# A nanobody against ribosomal protein bS6

Our target is bS6, a protein of the small ribosomal subunit, from the Terrabacteria group of bacteria.

The target sequence: MCEYELVAIVNPEASDEIVAGKIDGVGQVITGRQGVVDDTRRWGKKRLAYPIKKYTEGHYSLVKFQLEPAYIGELRAMLESDVDVLRYIVVKRSK

The starting nanobody, 122 residues long: QVQLVESGGGVVQAGGSLRLSCAASGSIYSLGLMAWYRQAPGNVRRLVAAINRDGSSTNYEDSVRGRFTISRDNAENTVSLQMNSLKPEDTAIYYCNVMVSERGSENYRNSWGQGTQVTVSS

The two are predicted to dock like this:
């Protein structure tokens, strides 16, 4: 397994419950593929460097996790299919 | 600090049942995703089942689906695994894994139990 970080930016108009549900959903995808979620953090609403779908802000969340590289594509596909996920970045952690 | 204590392991004949329990105690503001993992000798640790914070979504490894049931009791900060129709290949150390926040609702880290042995004899 490799270590990764996901930063996800969610629709600023989404409720706290919706944002929490999306982070839980990320965790379920990771664990369903024999991964492990190490920690999650909500950074709160932050200004975007550029507008996305006319929004100038978004809810930022961080997920640190372990997953086999072969399953990163499935995680990306789940995030890309979610209309409330404005942007995400997945990076492999350097050790 | 948060402690996770597993209980309910033991030796059972094939076809039998066991119920595992994992209780979280200590400085707990909130619990998120909870899961059971298992590790057989010479193998990597693998997911058995996971349950989200309100219990509305569960996930099972294919080999246990229909035989095992994960549940949680948020009033008691407990996750349980009902294991029915046990097979020798279910023999492993079972670990609970819980996302824990000690301060506020926005930061969670995983915590692991020390493990409980389950042995299924033929």
């Amino acid at each position: 397994m490799c270590e990764y970080e996901l930063v996800a930016i969610v629709n600023p108009e989404a409720s706290d419950e919706i944002v929490a549900g999306k982070i839980d959903g990320v965790g379920q995808v990771i664990t369903g593929r024999q991964g492990v979620v190490d920690d999650t953090r909500r950074w709160g609403k932050k200004r975007l460097a550029y507008p996305i779908k006319k929004y100038t802000e978004g809810h930022y969340s961080l997920v640190k996790f372990q997953l086999e590289p072969a399953y990163i594509g499935e995680l990306r596909a789940m995030l890309e299919s979610d209309v409330d996920v404005l942007r995400y970045i997945v990076v492999k952690r350097s050790k | 600090q948060v402690q996770l204590v597993e209980s309910g392991g033991g030796v059972v004949q094939a076809g039998g049942s066991l119920r595992l329990s994992c209780a979280a105690s200590g400085s707990i503001y909130s619990l998120g995703l909870m899961a059971w993992y298992r590790q057989a000798p010479g193998n990597v640790r693998r997911l058995v089942a996971a349950i989200n914070r309100d219990g509305s979504s569960t996930n099972y490894e294919d080999s246990v689906r229909g035989r095992f049931t994960i549940s949680r009791d948020n009033a008691e900060n407990t996750v349980s695994l009902q294991m029915n129709s046990l097979k020798p290949e279910d023999t492993a150390i079972y670990y609970c894994n819980v996302m824990v926040s000690e301060r506020g609702s926005e930061n969670y880290r995983n915590s692991w139990g020390q493990g409980t042995q389950v042995t299924v004899s033929s």

We number each chain sequentially, without an antibody numbering scheme. Every structure here is computed, and so is every rise, fall or tie in affinity; nothing is measured.

The site has a helical side, running from the target's D16 to G32, and a strand from V36 to G44, joined by a loop holding Q34 and G35. At the start, the nanobody's CDR1 and CDR2 face the helical side, its CDR3 lies along the strand, and its framework meets the turn between them. Each trial edits the running best and is compared with it.

## CDR3 and CDR2, across strand and helix

Trial 1 is E106Y in CDR3. The glutamate packs on the target's R42 and shares a backbone hydrogen bond with it. Predicted affinity increases, and this becomes the running best. The tyrosine still packs on R42 and trades the backbone bond for a hydrogen bond to the target's D16, while the binder's N59 gains contact with the target's G32. A neutral donor plausibly suits the acidic D16 better than another acid does.

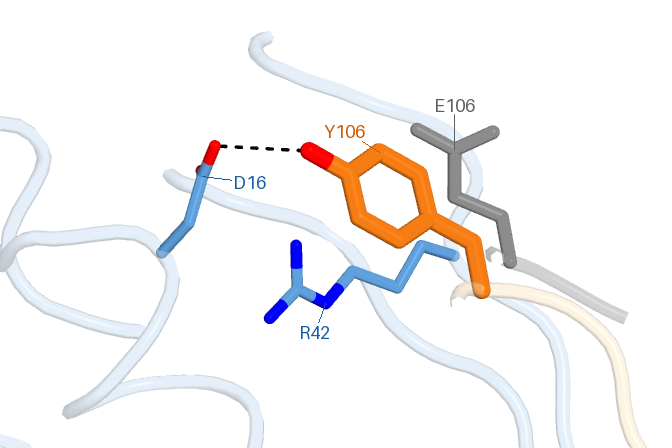
E106Y beside the target's D16 and R42, with the old side chain gray, the new one orange and target residues blue. Throughout, dashed lines are the polar contacts of just the one model drawn; the discussion ignores those that don't recur across predictions.

Trial 2 pairs N52I with R53I in CDR2. The asparagine rests on the target's Q28, and the arginine forms a salt bridge with its D24. Predicted affinity decreases sharply, and no reliable complex emerges. Two branched hydrocarbon side chains may be a poor match for this polar patch, though we cannot separate their effects.

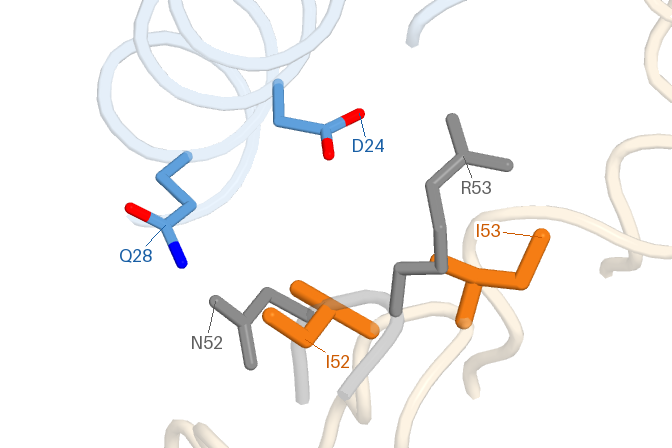
N52I and R53I with the target's D24 and Q28.

Trial 3 combines Y106I and Y108I. Y106 touches the target's D16 and R42, and Y108 pairs its backbone with the target's T40. The result is a large decrease in predicted affinity. The nanobody shifts, putting I106 on the target's G44 and I108 on its A20 and R42. The bonds to D16 and T40 disappear, as do framework contacts with the target's loop, and the new packing apparently cannot compensate.

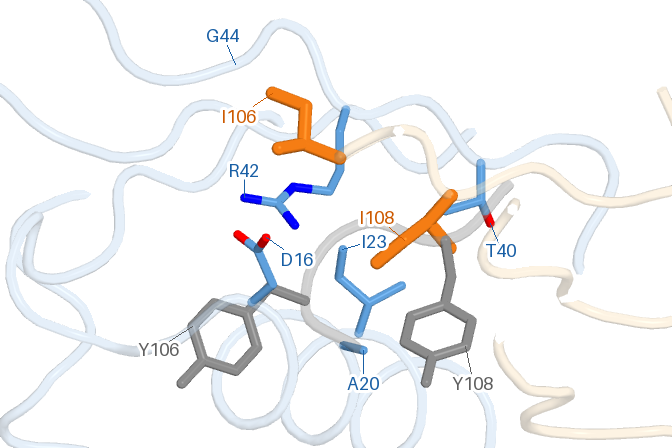
Y106I and Y108I among the target's D16, A20, T40, R42 and G44.

In trial 4 we have Y108L and N110F. Y108 makes that backbone bond to T40, while N110 packs on the target's D38 and bonds to it backbone to backbone. Again predicted affinity decreases greatly, and the binder's placement becomes uncertain. A bulky, nonpolar ring may fit badly beside D38, but the leucine could also contribute.

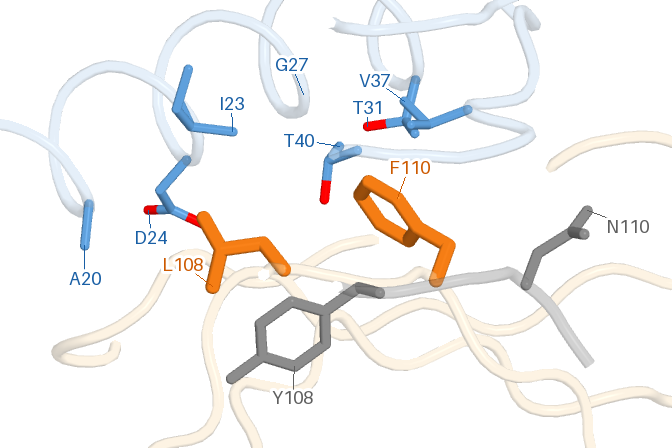
Y108L and N110F with target residues including T31, V37 and T40.

Trial 5 brings A50K and I51L to CDR2. The alanine grazes the target's Q28 and T31, and the isoleucine grazes Q28. Predicted affinity decreases. K50 hydrogen-bonds to T31 and the backbone of Q28, while L51 makes no lasting contact. But the binder's N52, S57 and N59 all lose contacts with Q28, so the long lysine may gain its bonds at its neighbours' expense.

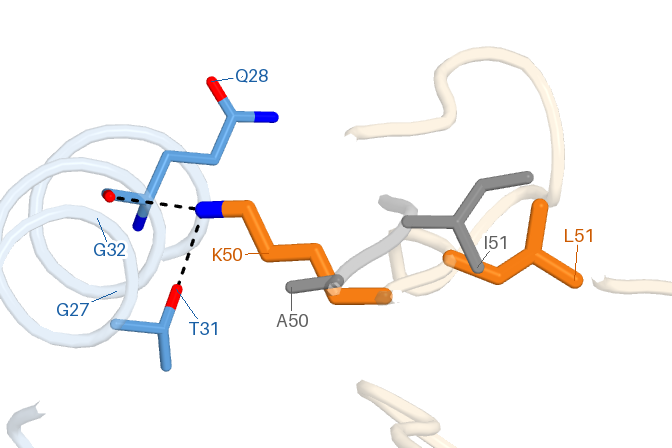
A50K and I51L near the target's G27, Q28, T31 and G32.

Trial 6 is N107I with Y108H. N107 packs on the target's R41 and bonds to the backbone of R42; Y108 pairs with T40. This variant's predicted affinity decreases too. H108 keeps the backbone pairing and I107 still meets R41, but the bond to R42 goes, perhaps because isoleucine has no polar side chain. Across the interface, the binder's N52 and N59 also lose contacts with the target's Q28.

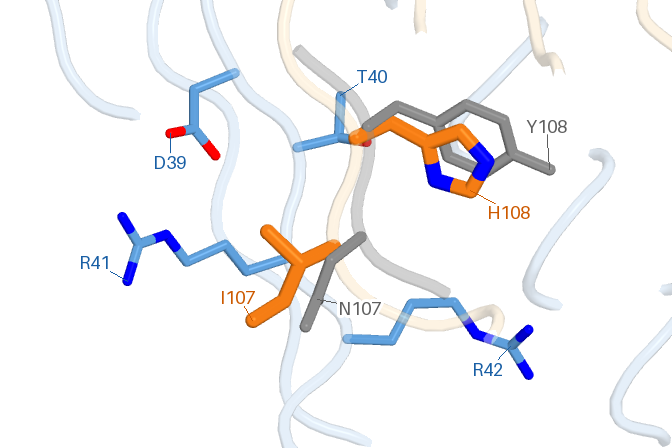
N107I and Y108H along the target's D39, T40, R41 and R42.

Trial 7 is N110L alone, replacing the asparagine that lies against the target's D38. We see a steep decrease in predicted affinity, with no dependable binding geometry. Leucine is close to asparagine in size, which suggests that the polar amide matters here, either against the target's strand or in shaping CDR3.

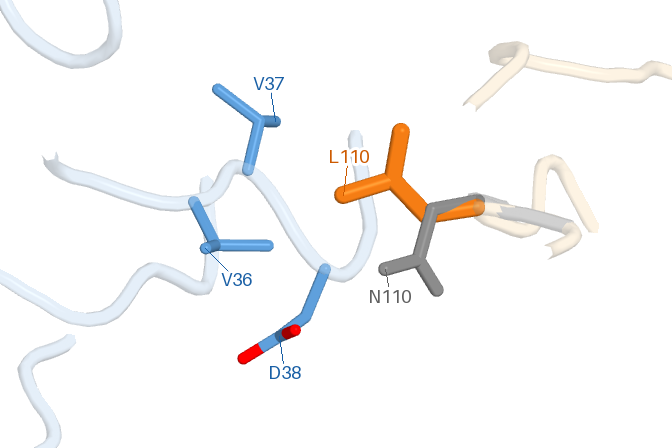
N110L beside the target's V36, V37 and D38.

## Around D24, Q28 and D16

Trial 8, N52S, shortens a CDR2 residue that packs on the target's Q28. Predicted affinity is essentially unchanged, and the running best keeps N52. The serine only brushes Q28, while the binder's N110 gains a bond to the backbone of the target's V37. Close packing at position 52 seems dispensable, at least with a small polar replacement.

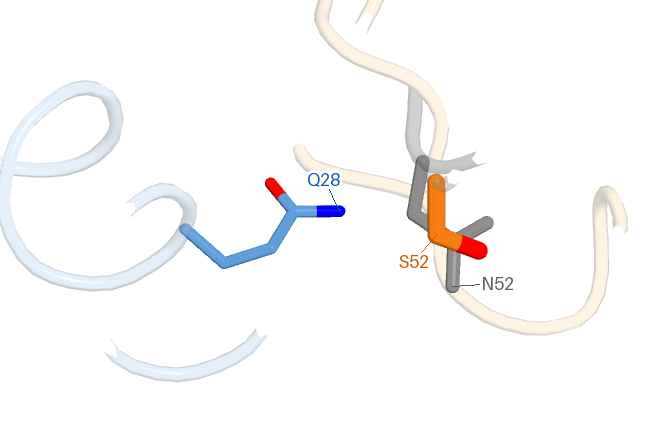
N52S next to the target's Q28.

Trial 9 is L33K in CDR1, where the leucine also rests on the target's Q28. Here predicted affinity decreases. The lysine lies against the target's T31 and V37 instead, with no salt bridge. The likely cost is a charge placed in largely nonpolar surroundings.

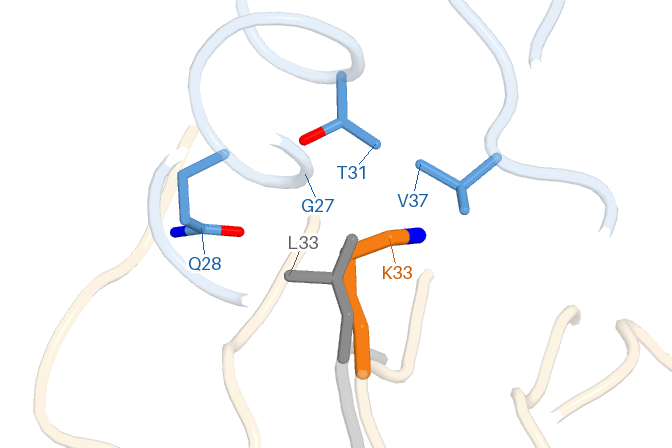
L33K with the target's G27, Q28, T31 and V37.

Trial 10, R53G, removes the side chain that forms a salt bridge with the target's D24. Predicted affinity holds about level, and R53 stays in the running best. Glycine hardly reaches D24, and the binder's N52 and N59 lose contacts with the helix. The salt bridge therefore seems worth little overall, as often happens when water competes for the charges.

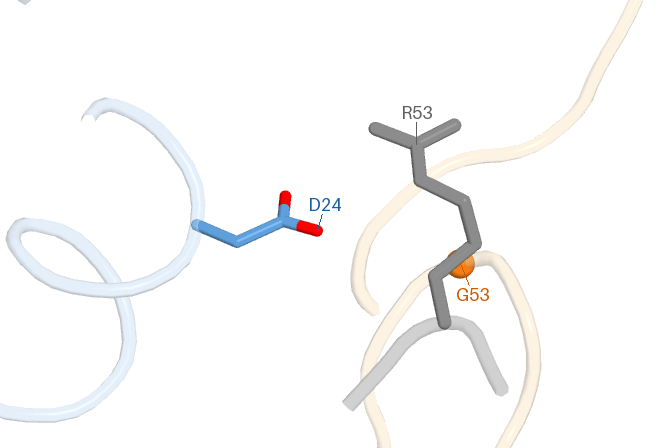
R53G opposite the target's D24.

Trial 11 joins L33S and Y106T. L33 packs on the target's Q28, and Y106 meets its D16 and R42. There is a large decrease in predicted affinity, and the model cannot settle on a complex. Shortening both side chains may remove support at two separate places, in proportions we cannot tell.

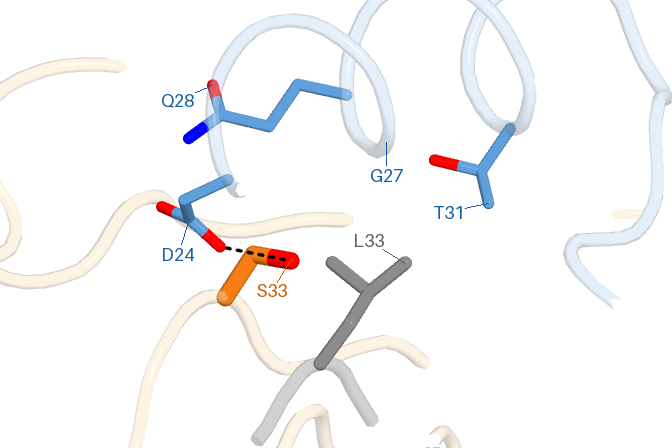
L33S near the target's D24, G27, Q28 and T31.

Trial 12, Y106K, replaces that same tyrosine between the target's D16 and R42. Predicted affinity stays about the same, so we keep Y106. The lysine forms a salt bridge with D16 and still packs on R42. An aromatic ring seems optional in this arrangement; a long side chain with a donor at its tip can serve.

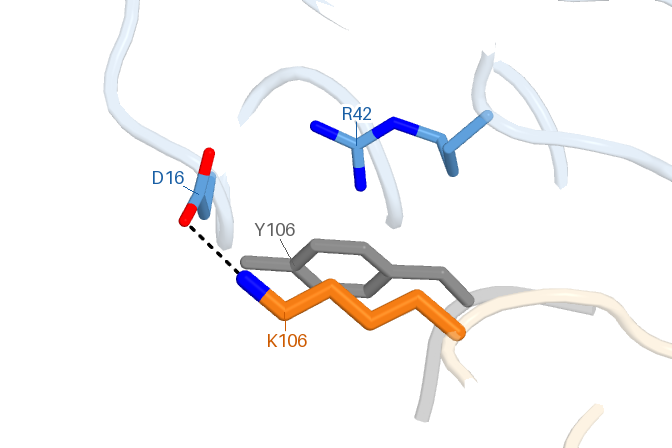
Y106K with the target's D16 and R42.

## CDR3 and the seam between helix and strand

Trial 13 combines E102P and Y108E. E102 has no lasting target contact, and Y108 pairs its backbone with the target's T40. Predicted affinity increases, and both edits enter the running best. The nanobody shifts: P102 packs on the target's R42, while E108 only skims T40 and R41. The binder's Y37 moves its backbone-directed bond from the target's G35 to V37, N59 bonds to the backbone of the target's T31, and M99 reaches the target's I23. Some framework contacts with the target's Q34 are given up. Proline may stiffen CDR3, and glutamate may suit the nearby arginines, but neither edit is tested alone.

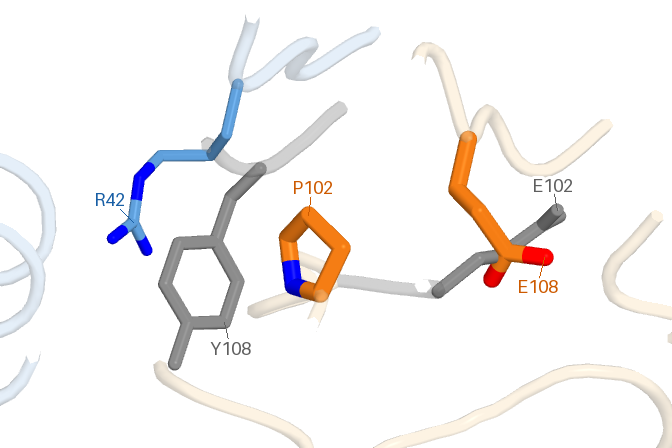
E102P and Y108E with the target's R42.

Trial 14 is M99L. The methionine now spans the target's I23 and G27 in the helix and V37 and T40 in the strand. Predicted affinity decreases. Leucine retains only V37, and the nanobody shifts again, recovering contacts with the target's Q34 while the binder's Y37 loses its hold on the strand. Methionine's longer, flexible chain probably reaches across this seam as a branched one cannot.

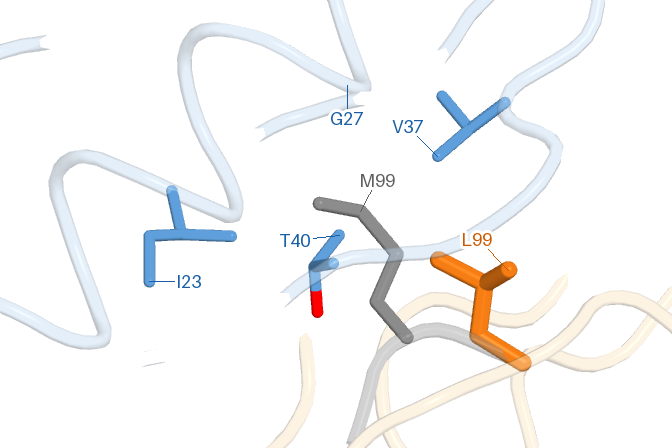
M99L among the target's I23, G27, V37 and T40.

Trial 15 pairs L33Y with R53H. The leucine now packs on the target's G27, Q28 and T31, and the arginine still pairs with its D24. Predicted affinity decreases heavily, with no trustworthy structure for the complex. Since position 53 tolerated glycine earlier, crowding by tyrosine is a reasonable suspicion, though histidine could bring problems of its own.

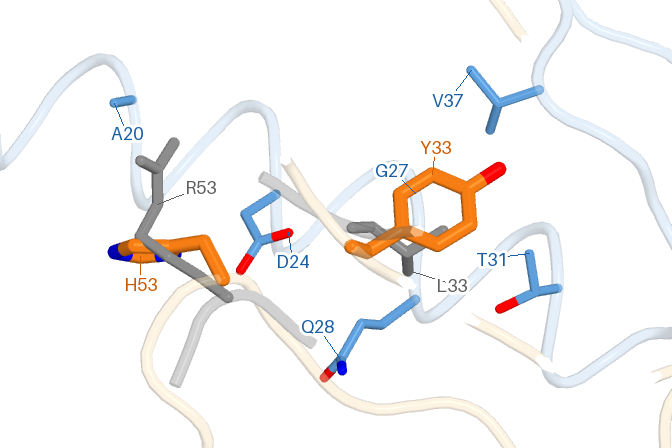
L33Y and R53H with target residues including D24, G27, Q28 and T31.

Trial 16 is N107F, at a residue now only lightly touching the target's R41, R42 and W43. The decrease in predicted affinity is large. Phenylalanine merely grazes R42, and the binder's L33, N59 and M99 lose contacts with the helix. The slight local contacts do not explain so large an effect; the asparagine may help shape CDR3.

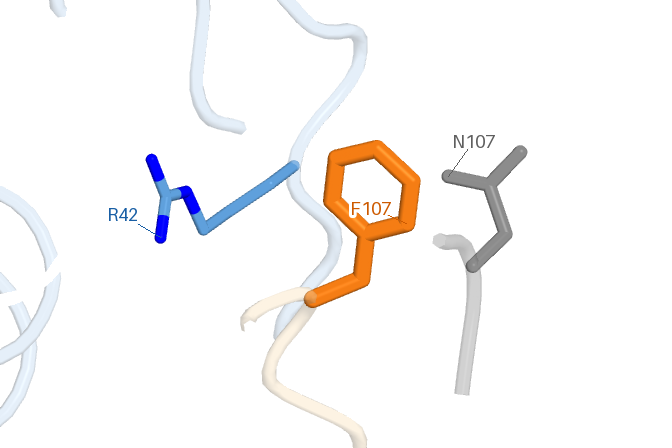
N107F beside the target's R42.

## The end of CDR3 and its surroundings

Trial 17 makes S105K and R109I. The serine brushes the target's W43 and G44, and the arginine sits near the target's R41, a like charge. Predicted affinity decreases markedly. The nanobody shifts, K105 finds no stable partner, and I109 just touches the target's T40. The binder's Y37 and N59 lose their bonds to the target backbone, which may outweigh any relief from repulsion.

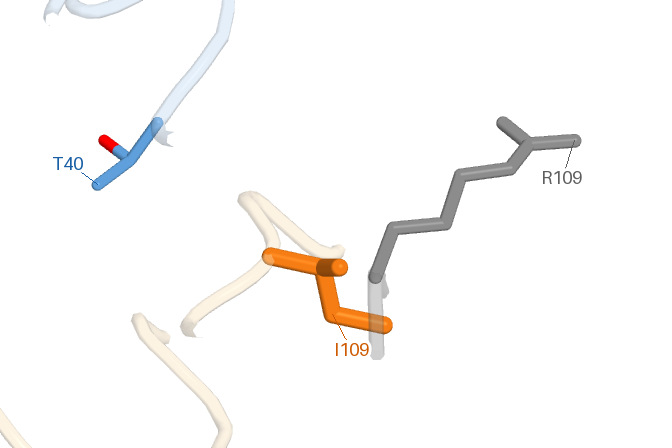
R109I near the target's T40.

Trial 18 combines R109M and N110H. R109 neighbours the target's R41, and N110 now only skims its D38 and D39. Once more predicted affinity decreases greatly, leaving no credible docking. Position 110 has already proved sensitive, so we cannot pin this on the loss of arginine.

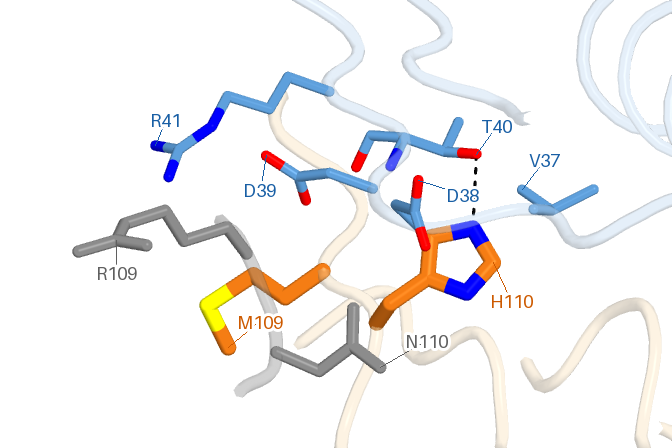
R109M and N110H along the target's strand from V37 to R41.

Trial 19 is N52V with R109P. N52 lightly touches the target's Q28, and R109 again lies close to its R41. A severe decrease in predicted affinity follows, and the binding position is unresolved. Proline may distort the end of CDR3, or valine may suit the polar Q28 poorly; the pair does not tell us which.

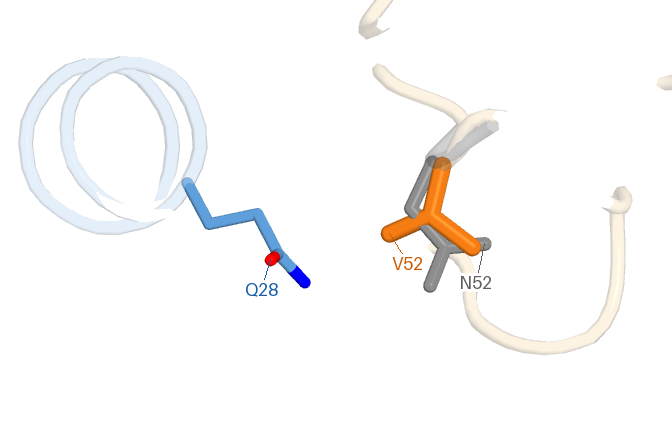
N52V with the target's Q28.

## What the target asks for

The best design overall comes from trial 13 and carries E102P, Y106 from the E106Y edit, and Y108E. Its predicted affinity is far higher than the starting nanobody's, and its modelled interface is moderately confident.

The final sequence: QVQLVESGGGVVQAGGSLRLSCAASGSIYSLGLMAWYRQAPGNVRRLVAAINRDGSSTNYEDSVRGRFTISRDNAENTVSLQMNSLKPEDTAIYYCNVMVSPRGSYNERNSWGQGTQVTVSS

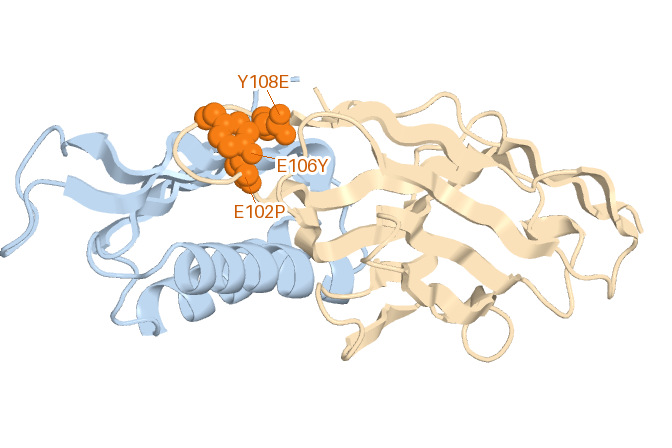
The whole final complex, with the target pale blue, the binder pale orange and the side chains that differ from the start as orange spheres.

The predictions favor nonpolar packing where the target's helix meets its strand. On the binder, that means a flexible methionine at 99, reaching the target's I23, G27, V37 and T40, and a leucine at 33 against its G27, Q28 and T31. The binder's L47, A50 and W112 add packing, while its Y37 and N59 bond to the target backbone at V37 and T31.

In CDR3, the predictions favor P102, against the target's R42, together with E108. A long donor at 106, tyrosine or lysine, suits the earlier arrangement beside the target's D16, although that contact is not evident in the final model. They also favor keeping the binder's N107 and N110, despite their light contacts. Every variant replacing R109 fares far worse, though always with a second edit. CDR2 has some slack, tolerating serine at 52 or glycine at 53 in separate trials.

What the predictions disfavor is lysine at 33, leucine at 99, and nonpolar replacements for the asparagines at 107 and 110. Pairs that put branched hydrocarbons at 52 or a long lysine at 50 also do poorly. Here, a new contact appears to help only when the rest of the interface can accommodate it.